# Nanobody variants against a Caldicellulosiruptor glycine cleavage H-protein

The target is the glycine cleavage H-protein from Caldicellulosiruptor, or possibly one domain of it: MLYGERLLFGDMWVEVNGSIASVGITKNLEMELGDIVMFEFFKTSGYIQQGEEFARIESIYKTYTLKSPVSGYIRWVNRELPFDPTLLNLLPEETEIISIDIQQLV

The starting nanobody, numbered sequentially and not by an antibody scheme: EVQLVESGGGLVQPGGSLTLSCAASGFTSLIYITAWYRQAPGKKRELVAGYTNDGIYYYMDSVKGRFTISRDNAKNSVYLQMNSLRAEDTAVYYCAALVYVDRFTRYWGQGTLVTVSS

Co-folded model of the target and the binder:
Amino acid sequence: MLYGERLLFGDMWVEVNGSIASVGITKNLEMELGDIVMFEFFKTSGYIQQGEEFARIESIYKTYTLKSPVSGYIRWVNRELPFDPTLLNLLPEETEIISIDIQQLV
Amino acid sequence: EVQLVESGGGLVQPGGSLTLSCAASGFTSLIYITAWYRQAPGKKRELVAGYTNDGIYYYMDSVKGRFTISRDNAKNSVYLQMNSLRAEDTAVYYCAALVYVDRFTRYWGQGTLVTVSS
Repeated sequence: MLYGERLLFGDMWVEVNGSIASVGITKNLEMELGDIVMFEFFKTSGYIQQGEEFARIESIYKTYTLKSPVSGYIRWVNRELPFDPTLLNLLPEETEIISIDIQQLV
Repeated sequence: EVQLVESGGGLVQPGGSLTLSCAASGFTSLIYITAWYRQAPGKKRELVAGYTNDGIYYYMDSVKGRFTISRDNAKNSVYLQMNSLRAEDTAVYYCAALVYVDRFTRYWGQGTLVTVSS
């Protein structure tokens, strides 16, 4: 795997290519959660502000709410995750949850 | 307890169509997710199509444009319309539901065999 420009924001990783920020969870968060049994998006399109809640993870141990690490327009969400949330257990650092267009507008 | 019964599988020629049905009974108002999976011999089970009760839909890439998932809430049934079938679609097809009562539990049907062969 080529090492890209990946930043950590709390329990999430952010990888920026051009104006698009890809977001997922860290291995550390995956280990804290354990087996994930449910994933739910609160927001799948439109503008999202840094710190805005956009999804919920429920595991055998806890419920965890994901907050956006950046502000921008939602470009894409991983619609597979509600149906196969264990992708986050298997490949947390390779599973993109959401991508956000962070291009600044005048 | 939710129970799921699949039907509609069978033998069909390439290019043909089938409609799979999944009838749900039990606590069906508590179903959050309904989906179709398939498993061919010697392969892992894969998610084919699904939807959530809050409007998220999914189709795997190889079936987009050929398969359509739909629901009849009055009959507590979910359907998979399969068109333009290919030999690679041969598998046992499973209906699955994610249900919340006190915790999230995934229920599976017994499966229905689809064979695509000339």

All structures here are generated by a model, and the effects on binding are predicted from those structures, not measured.

1. The first candidate puts Tyr51Ile/Tyr58Phe into the nanobody's CDR2, and predicted binding is greatly reduced. In the parent sequence, Tyr58 lies against the target's Arg79, Glu80 and Phe83, while the binder's Tyr51 only grazes that phenylalanine. The candidate cannot be placed reliably on the target. Losing the Tyr58 hydroxyl may matter, but its effect cannot be separated from the change at 51. The starting design remains the parent sequence.

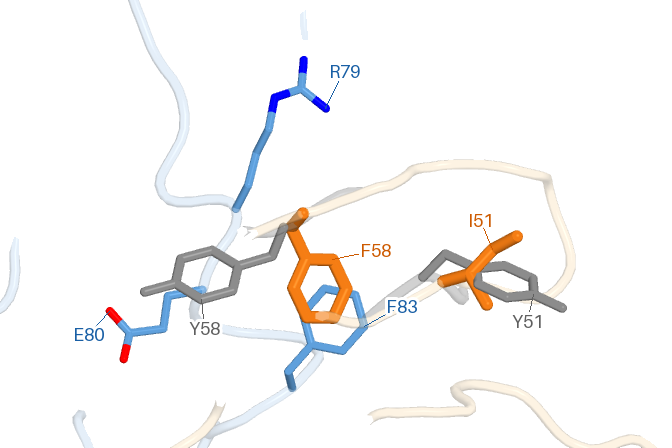
Tyr51Ile/Tyr58Phe is laid onto the parent pose near target Arg79, Glu80 and Phe83, with old side chains gray, new ones orange and target residues blue. In every panel, a dashed line is a polar contact in that particular model; the text counts only contacts that most of the models share.

2. With Gly50Glu/Phe104Pro, computed binding goes down sharply. The parent's Phe104, in CDR3, covers target Val37, Met38 and Glu58, and its Gly50, in CDR2, sits at the edge of target Phe83. No dependable binding mode emerges. Proline removes the aromatic surface and constrains the loop, while glutamate adds bulk and charge near a nonpolar ring, so either could be responsible.

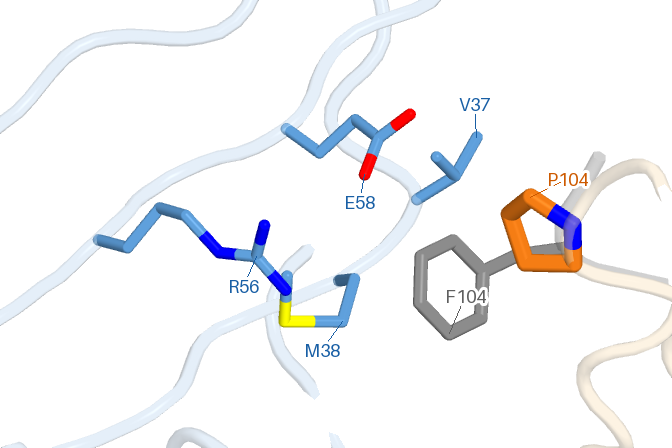
Phe104Pro is overlaid on the parent pose beside target Val37, Met38, Arg56 and Glu58.

3. Tyr51Ile/Tyr58Asn is less likely to bind, by the model, and its placement is uncertain. Asparagine lacks the ring that Tyr58 presents to target Arg79, Glu80 and Phe83. The loss is nevertheless smaller than in candidate 1, which differs only in having phenylalanine at 58. The contacts do not explain that order.

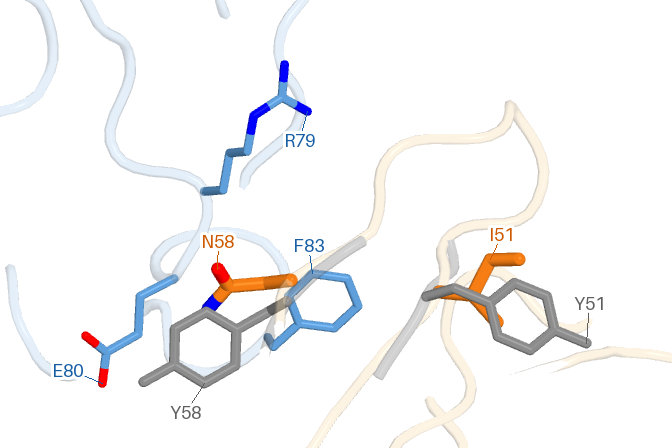
Tyr51Ile/Tyr58Asn is shown with target Arg79, Glu80 and Phe83.

4. Ile33Pro/Tyr51Phe is predicted to destabilize the complex severely. Ile33, in CDR1, makes nonpolar contact with target Pro82 and Phe83 in the parent sequence, but the candidate has no trustworthy pose to compare. Proline is the likelier cause, since it restricts the backbone and removes an amide hydrogen, whereas Tyr51Phe only removes a hydroxyl from a peripheral residue.

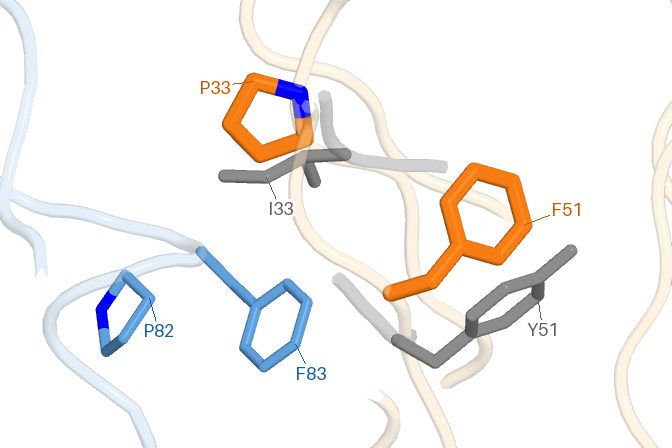
Ile33Pro/Tyr51Phe appears beside target Pro82 and Phe83.

5. For Gly50Val/Phe104Glu, predicted binding is much reduced, and the model finds no convincing arrangement. Glutamate at 104 would replace a ring that rests on target Val37 and Met38, and would bring a negative charge toward target Glu58. Valine at 50 may also crowd the space near target Phe83.

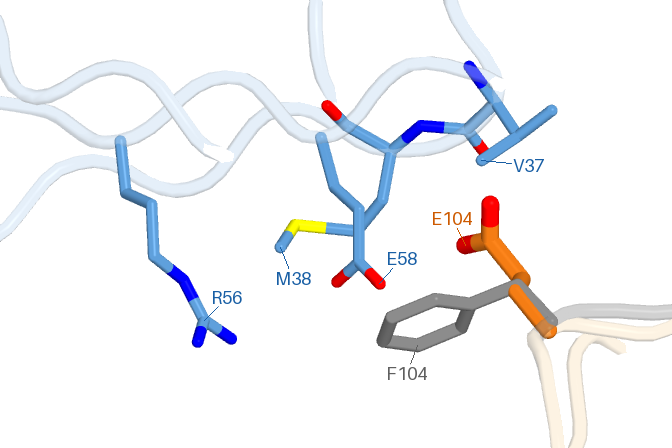
Phe104Glu is superimposed on the parent pose with target Val37, Met38, Arg56 and Glu58.

6. Tyr51Trp/Leu98Ile leaves predicted binding essentially unchanged. Tryptophan at 51 has the same marginal contact with target Phe83 as tyrosine. In CDR3, Leu98 brushes target Val37 and Met38, and Ile98 brushes target Val37 and Pro82. Neither position is closely engaged, which may explain the tolerance. The parent sequence is kept.

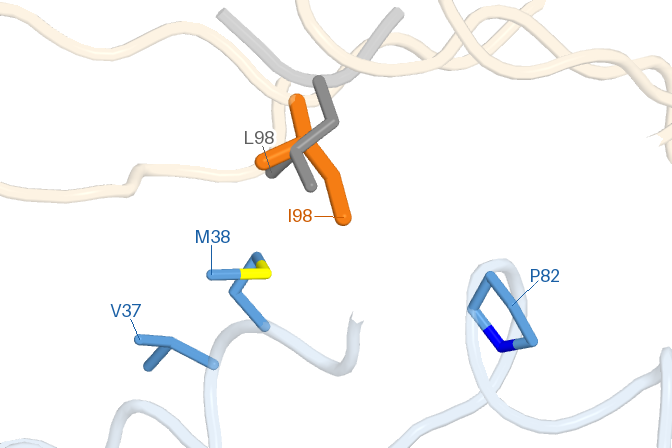
Leu98Ile is shown near target Val37, Met38 and Pro82.

7. With Ile33Phe/Phe104Trp, computed binding goes up sharply. Phe33 lies against target Pro82 and Phe83, as isoleucine does. Trp104 stays on target Met38, no longer lies closely against target Val37, and forms a hydrogen bond to target Glu58, which an indole NH can donate and a phenyl ring cannot. Elsewhere, binder Tyr32 gains contact with target Met38 and Glu40, and binder Ala35 with target Phe83. The new bond plausibly contributes, although neither substitution is tested alone. This candidate becomes the parent sequence.

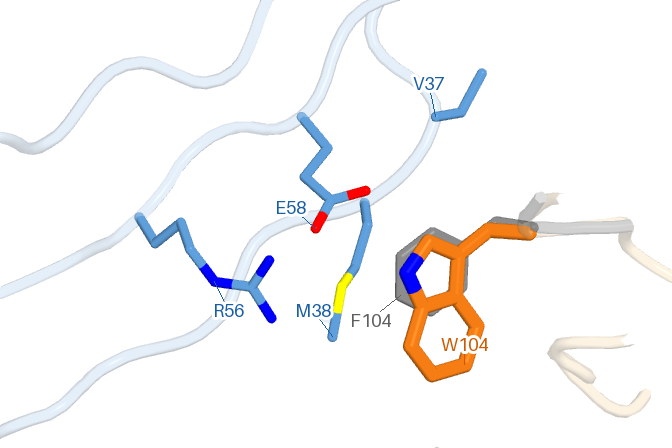
Phe104Trp is shown with target Val37, Met38, Arg56 and Glu58.

8. For Phe33Val/Tyr51Phe, predicted binding is improved. The smaller Val33 keeps contact with target Phe83 but gives up target Pro82, and position 51 stays peripheral. Binder Trp104 now settles against target Val37 and Glu58, while binder Ala35 and Leu47 lose contact with target Phe83 and Glu80, respectively. A compact residue at 33 may let CDR3 seat more closely, but Phe51 could also contribute. Both substitutions join Trp104 in the parent sequence.

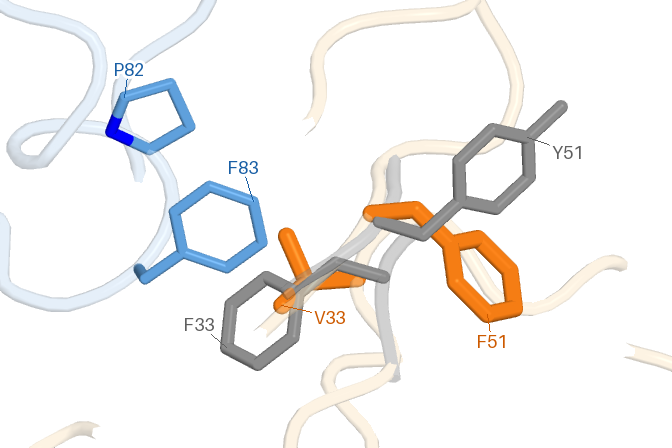
Phe33Val/Tyr51Phe appears next to target Pro82 and Phe83.

9. Val33Ile/Tyr58Asn is far less likely to bind, by the model. Ile33 reaches target Pro82 as well as Phe83. Asn58 still meets target Arg79 and Phe83 but loses Glu80, and binder Arg106 loses its hydrogen bond to the backbone of target Phe83. Since position 33 gives up no contact, removal of the tyrosine is the more plausible cause. The parent sequence stays as it is.

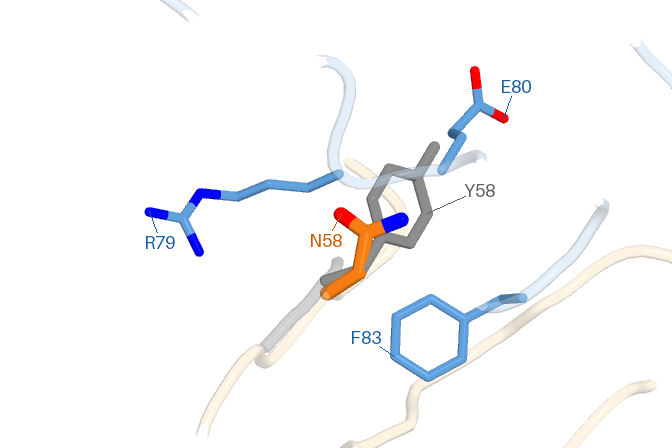
Tyr58Asn is shown against target Arg79, Glu80 and Phe83.

10. Val33Tyr/Ile56Trp is predicted to destabilize the complex strongly. In the parent sequence, Val33 touches target Phe83, and Ile56 in CDR2 fits against target Phe41 and Arg79. Two large aromatic side chains may be more than this part of the interface can hold, though the candidate's pose is too uncertain to show a clash.

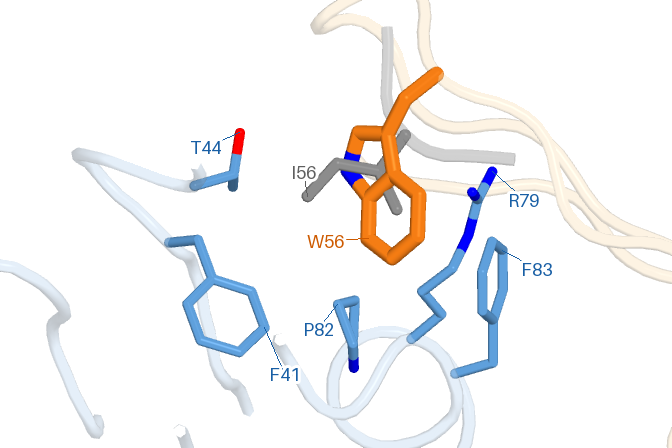
Ile56Trp is drawn with target Phe41, Thr44, Arg79, Pro82 and Phe83.

11. Ile56Lys/Tyr58Gly sends computed binding far down, with no reliable placement. Lysine would put a positive charge near target Arg79 and replace a branched nonpolar contact with target Phe41. Glycine at 58 removes the entire side chain that spans target Arg79, Glu80 and Phe83. Both changes probably undermine the CDR2 contact surface.

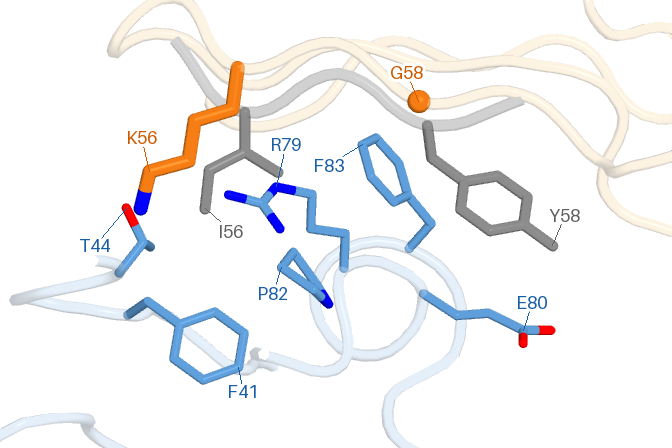
Ile56Lys/Tyr58Gly is laid onto the parent pose near target Phe41, Arg79, Glu80 and Phe83.

12. With Tyr32Thr/Gly50Val, predicted binding is greatly reduced. The parent's Tyr32, in CDR1, lies across target Met38 and Glu40, and threonine is probably too short to do the same. As in candidate 5, valine at 50 comes with a poorly defined complex, which suggests that there is little room for it.

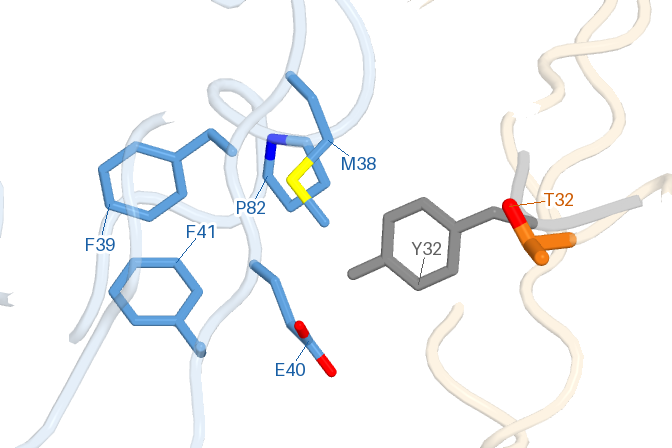
Tyr32Thr is overlaid on the parent pose by target Met38, Phe39, Glu40, Phe41 and Pro82.

13. Ile56Lys/Tyr58Asn is much less likely to bind, by the model. Both original side chains touch target Arg79, with Ile56 also reaching target Phe41 and Tyr58 reaching target Glu80 and Phe83. Candidate 9 retains a defined pose with Asn58 and this one does not, hinting that lysine near the target's arginine carries a cost of its own.

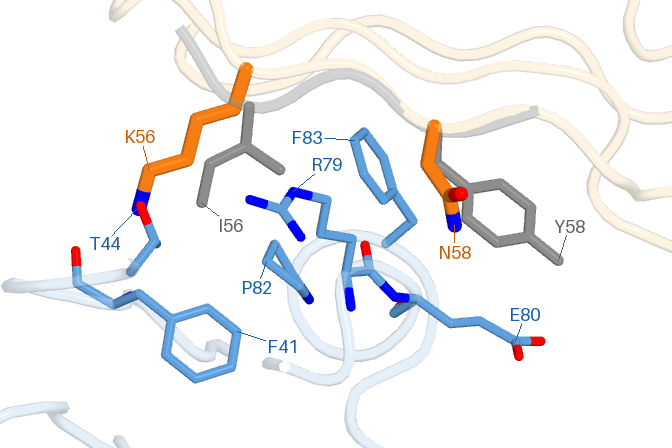
Ile56Lys/Tyr58Asn is superimposed on the parent pose with target Phe41, Arg79, Glu80 and Phe83.

14. Thr52Val/Trp104Asp is predicted to destabilize the complex greatly, and no credible docking remains. Aspartate cannot cover target Val37 and Met38 as the indole does, and it would face target Glu58 with a like charge instead of a hydrogen-bond donor. Thr52, in CDR2, touches target Phe83. Valine keeps its shape but drops the hydroxyl, and its share of the loss is unknown.

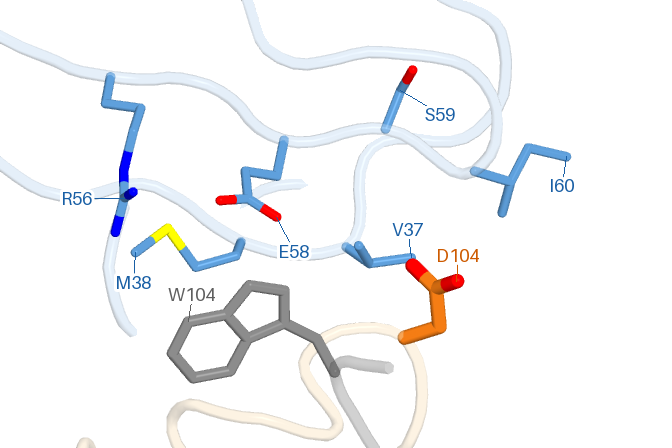
Trp104Asp is placed on the parent pose among target Val37, Met38, Arg56, Glu58, Ser59 and Ile60.

15. For Tyr58Gly/Trp104Phe, computed binding goes down steeply. Gly58 leaves target Arg79 and Glu80 and hardly reaches Phe83. Phe104 still covers target Val37, Met38 and Glu58, but without the hydrogen bond. Other binder residues also let go: Tyr32 of target Glu40, Ile56 of target Arg79, and Arg106 of the target's Phe83 backbone. The pair appears to loosen the interface well beyond the substituted sites.

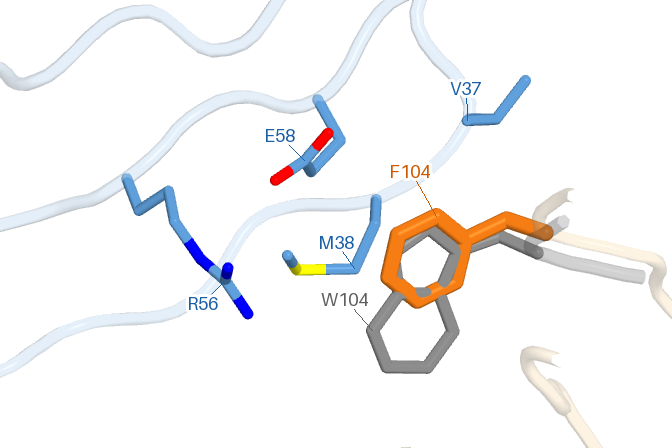
Trp104Phe is shown beside target Val37, Met38, Arg56 and Glu58.

16. Thr34Asn/Gly50Glu leaves predicted binding much reduced and the pose unresolved. Thr34, in CDR1, and Gly50 have only glancing contact with target Phe83, so lost contacts explain little. As in candidate 2, glutamate may force a charged side chain into a tight space, although Asn34 could instead disturb the nanobody's own structure.

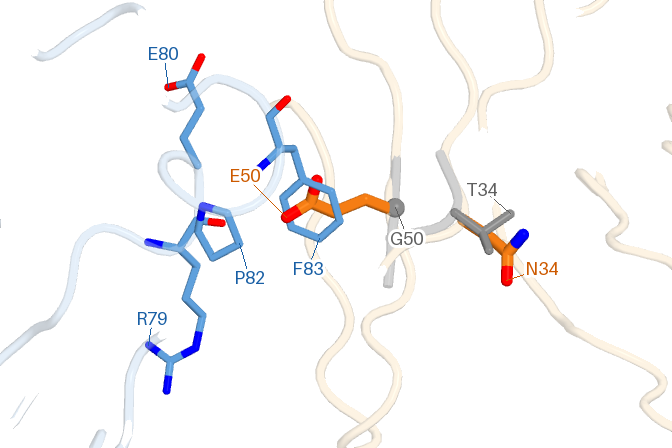
Thr34Asn/Gly50Glu is laid onto the parent pose near target Arg79, Glu80, Pro82 and Phe83.

17. Tyr58Leu/Trp104Ile is far less likely to bind, by the model. Leu58 still touches target Arg79, Glu80 and Phe83, and Ile104 still touches target Val37, Met38 and Glu58, but the hydrogen bond to Glu58 is gone. Binder Tyr32 loses target Glu40, while binder Ile56 picks up target Thr44. Reaching the same neighbors seems insufficient, perhaps because these aliphatic side chains lack the broad faces and polar groups of the originals.

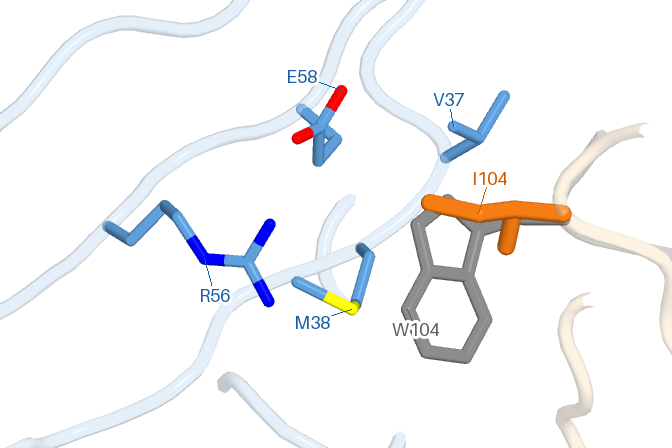
Trp104Ile appears with target Val37, Met38, Arg56 and Glu58.

18. Gly50Ser/Trp104Met is predicted to destabilize the complex severely, and the model settles on no clear pose. Methionine is nonpolar enough for target Val37 and Met38, but it is flexible and cannot donate a hydrogen bond to target Glu58. Even serine may be too large at 50, near target Phe83, though the pair does not establish this.

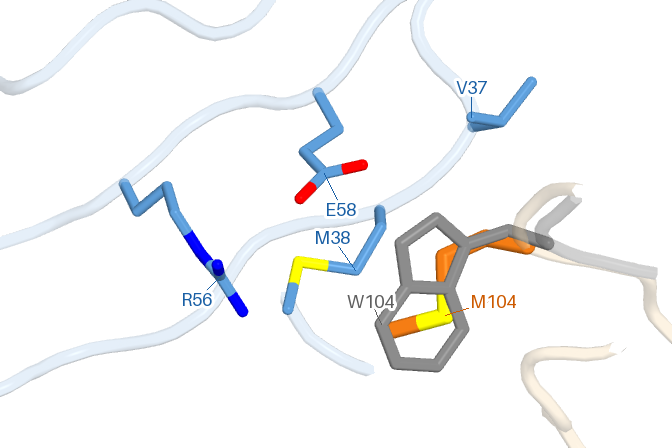
Trp104Met is overlaid on the parent pose beside target Val37, Met38, Arg56 and Glu58.

19. With Phe51Leu/Ile56Val, computed binding goes down. Leu51, like phenylalanine, only skims target Phe83. Val56, one carbon smaller than isoleucine, keeps target Arg79 but no longer reaches target Phe41. That lost nonpolar contact is a reasonable explanation, although an effect of Leu51 cannot be excluded. Neither substitution is kept.

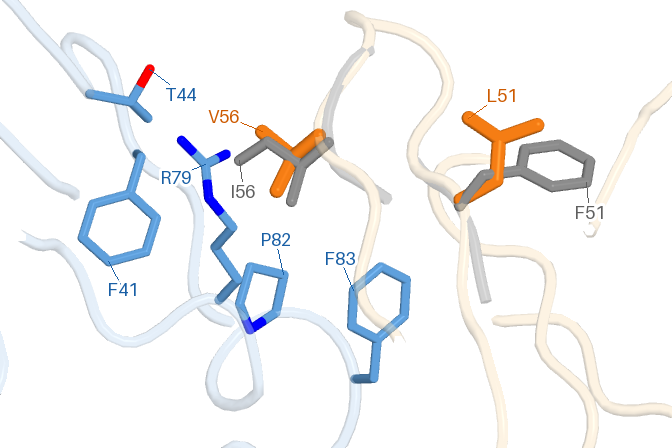
Phe51Leu/Ile56Val is drawn with target Phe41, Thr44, Arg79, Pro82 and Phe83.

The best design overall is candidate 8: EVQLVESGGGLVQPGGSLTLSCAASGFTSLIYVTAWYRQAPGKKRELVAGFTNDGIYYYMDSVKGRFTISRDNAKNSVYLQMNSLRAEDTAVYYCAALVYVDRWTRYWGQGTLVTVSS

It differs from the start by Ile33Val/Tyr51Phe/Phe104Trp. Its predicted binding is greatly improved over the starting nanobody, and its interface is modelled with confidence.

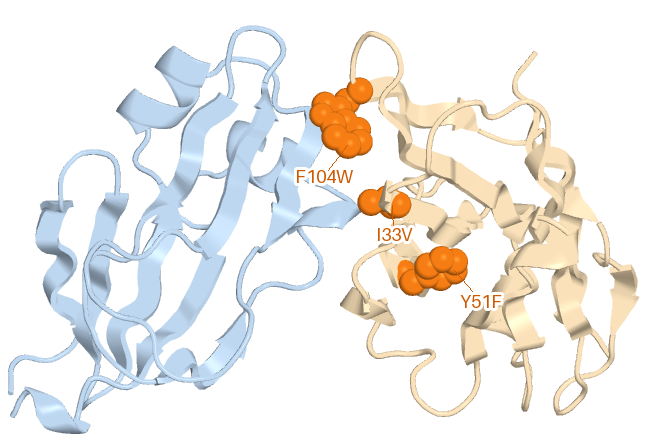
The final complex shows the target in pale blue and the binder in pale orange, with side chains that differ from the start as orange spheres.

The predictions favor a binder that surrounds target Phe83 and covers the patch formed by target Val37, Met38 and Glu58. Binder Val33, Leu47, Thr52 and Tyr58 gather around the phenylalanine, while binder Tyr37 and Arg106 hydrogen-bond to its backbone. Tyr37 also bonds to target Asp84. On the other patch, tryptophan is the favored residue at binder position 104, offering a broad nonpolar face and a donor for target Glu58. Binder Tyr32 and Leu98 add contact with target Met38.

Among the other binder positions varied, the predictions favor tyrosine at 58, isoleucine at 56 to reach both target Phe41 and Arg79, and glycine at 50. Position 33 suits a nonpolar side chain, with valine in the best combination, and the peripheral position 51 accepts tyrosine, phenylalanine or tryptophan.

The modelled results argue against any of the side chains tried at 50, proline at 33 or 104, acidic or aliphatic residues at 104, lysine at 56, large aromatics at 33 and 56 together, and replacing Tyr58. Every candidate changes two residues at once, so these preferences for single positions remain inferences.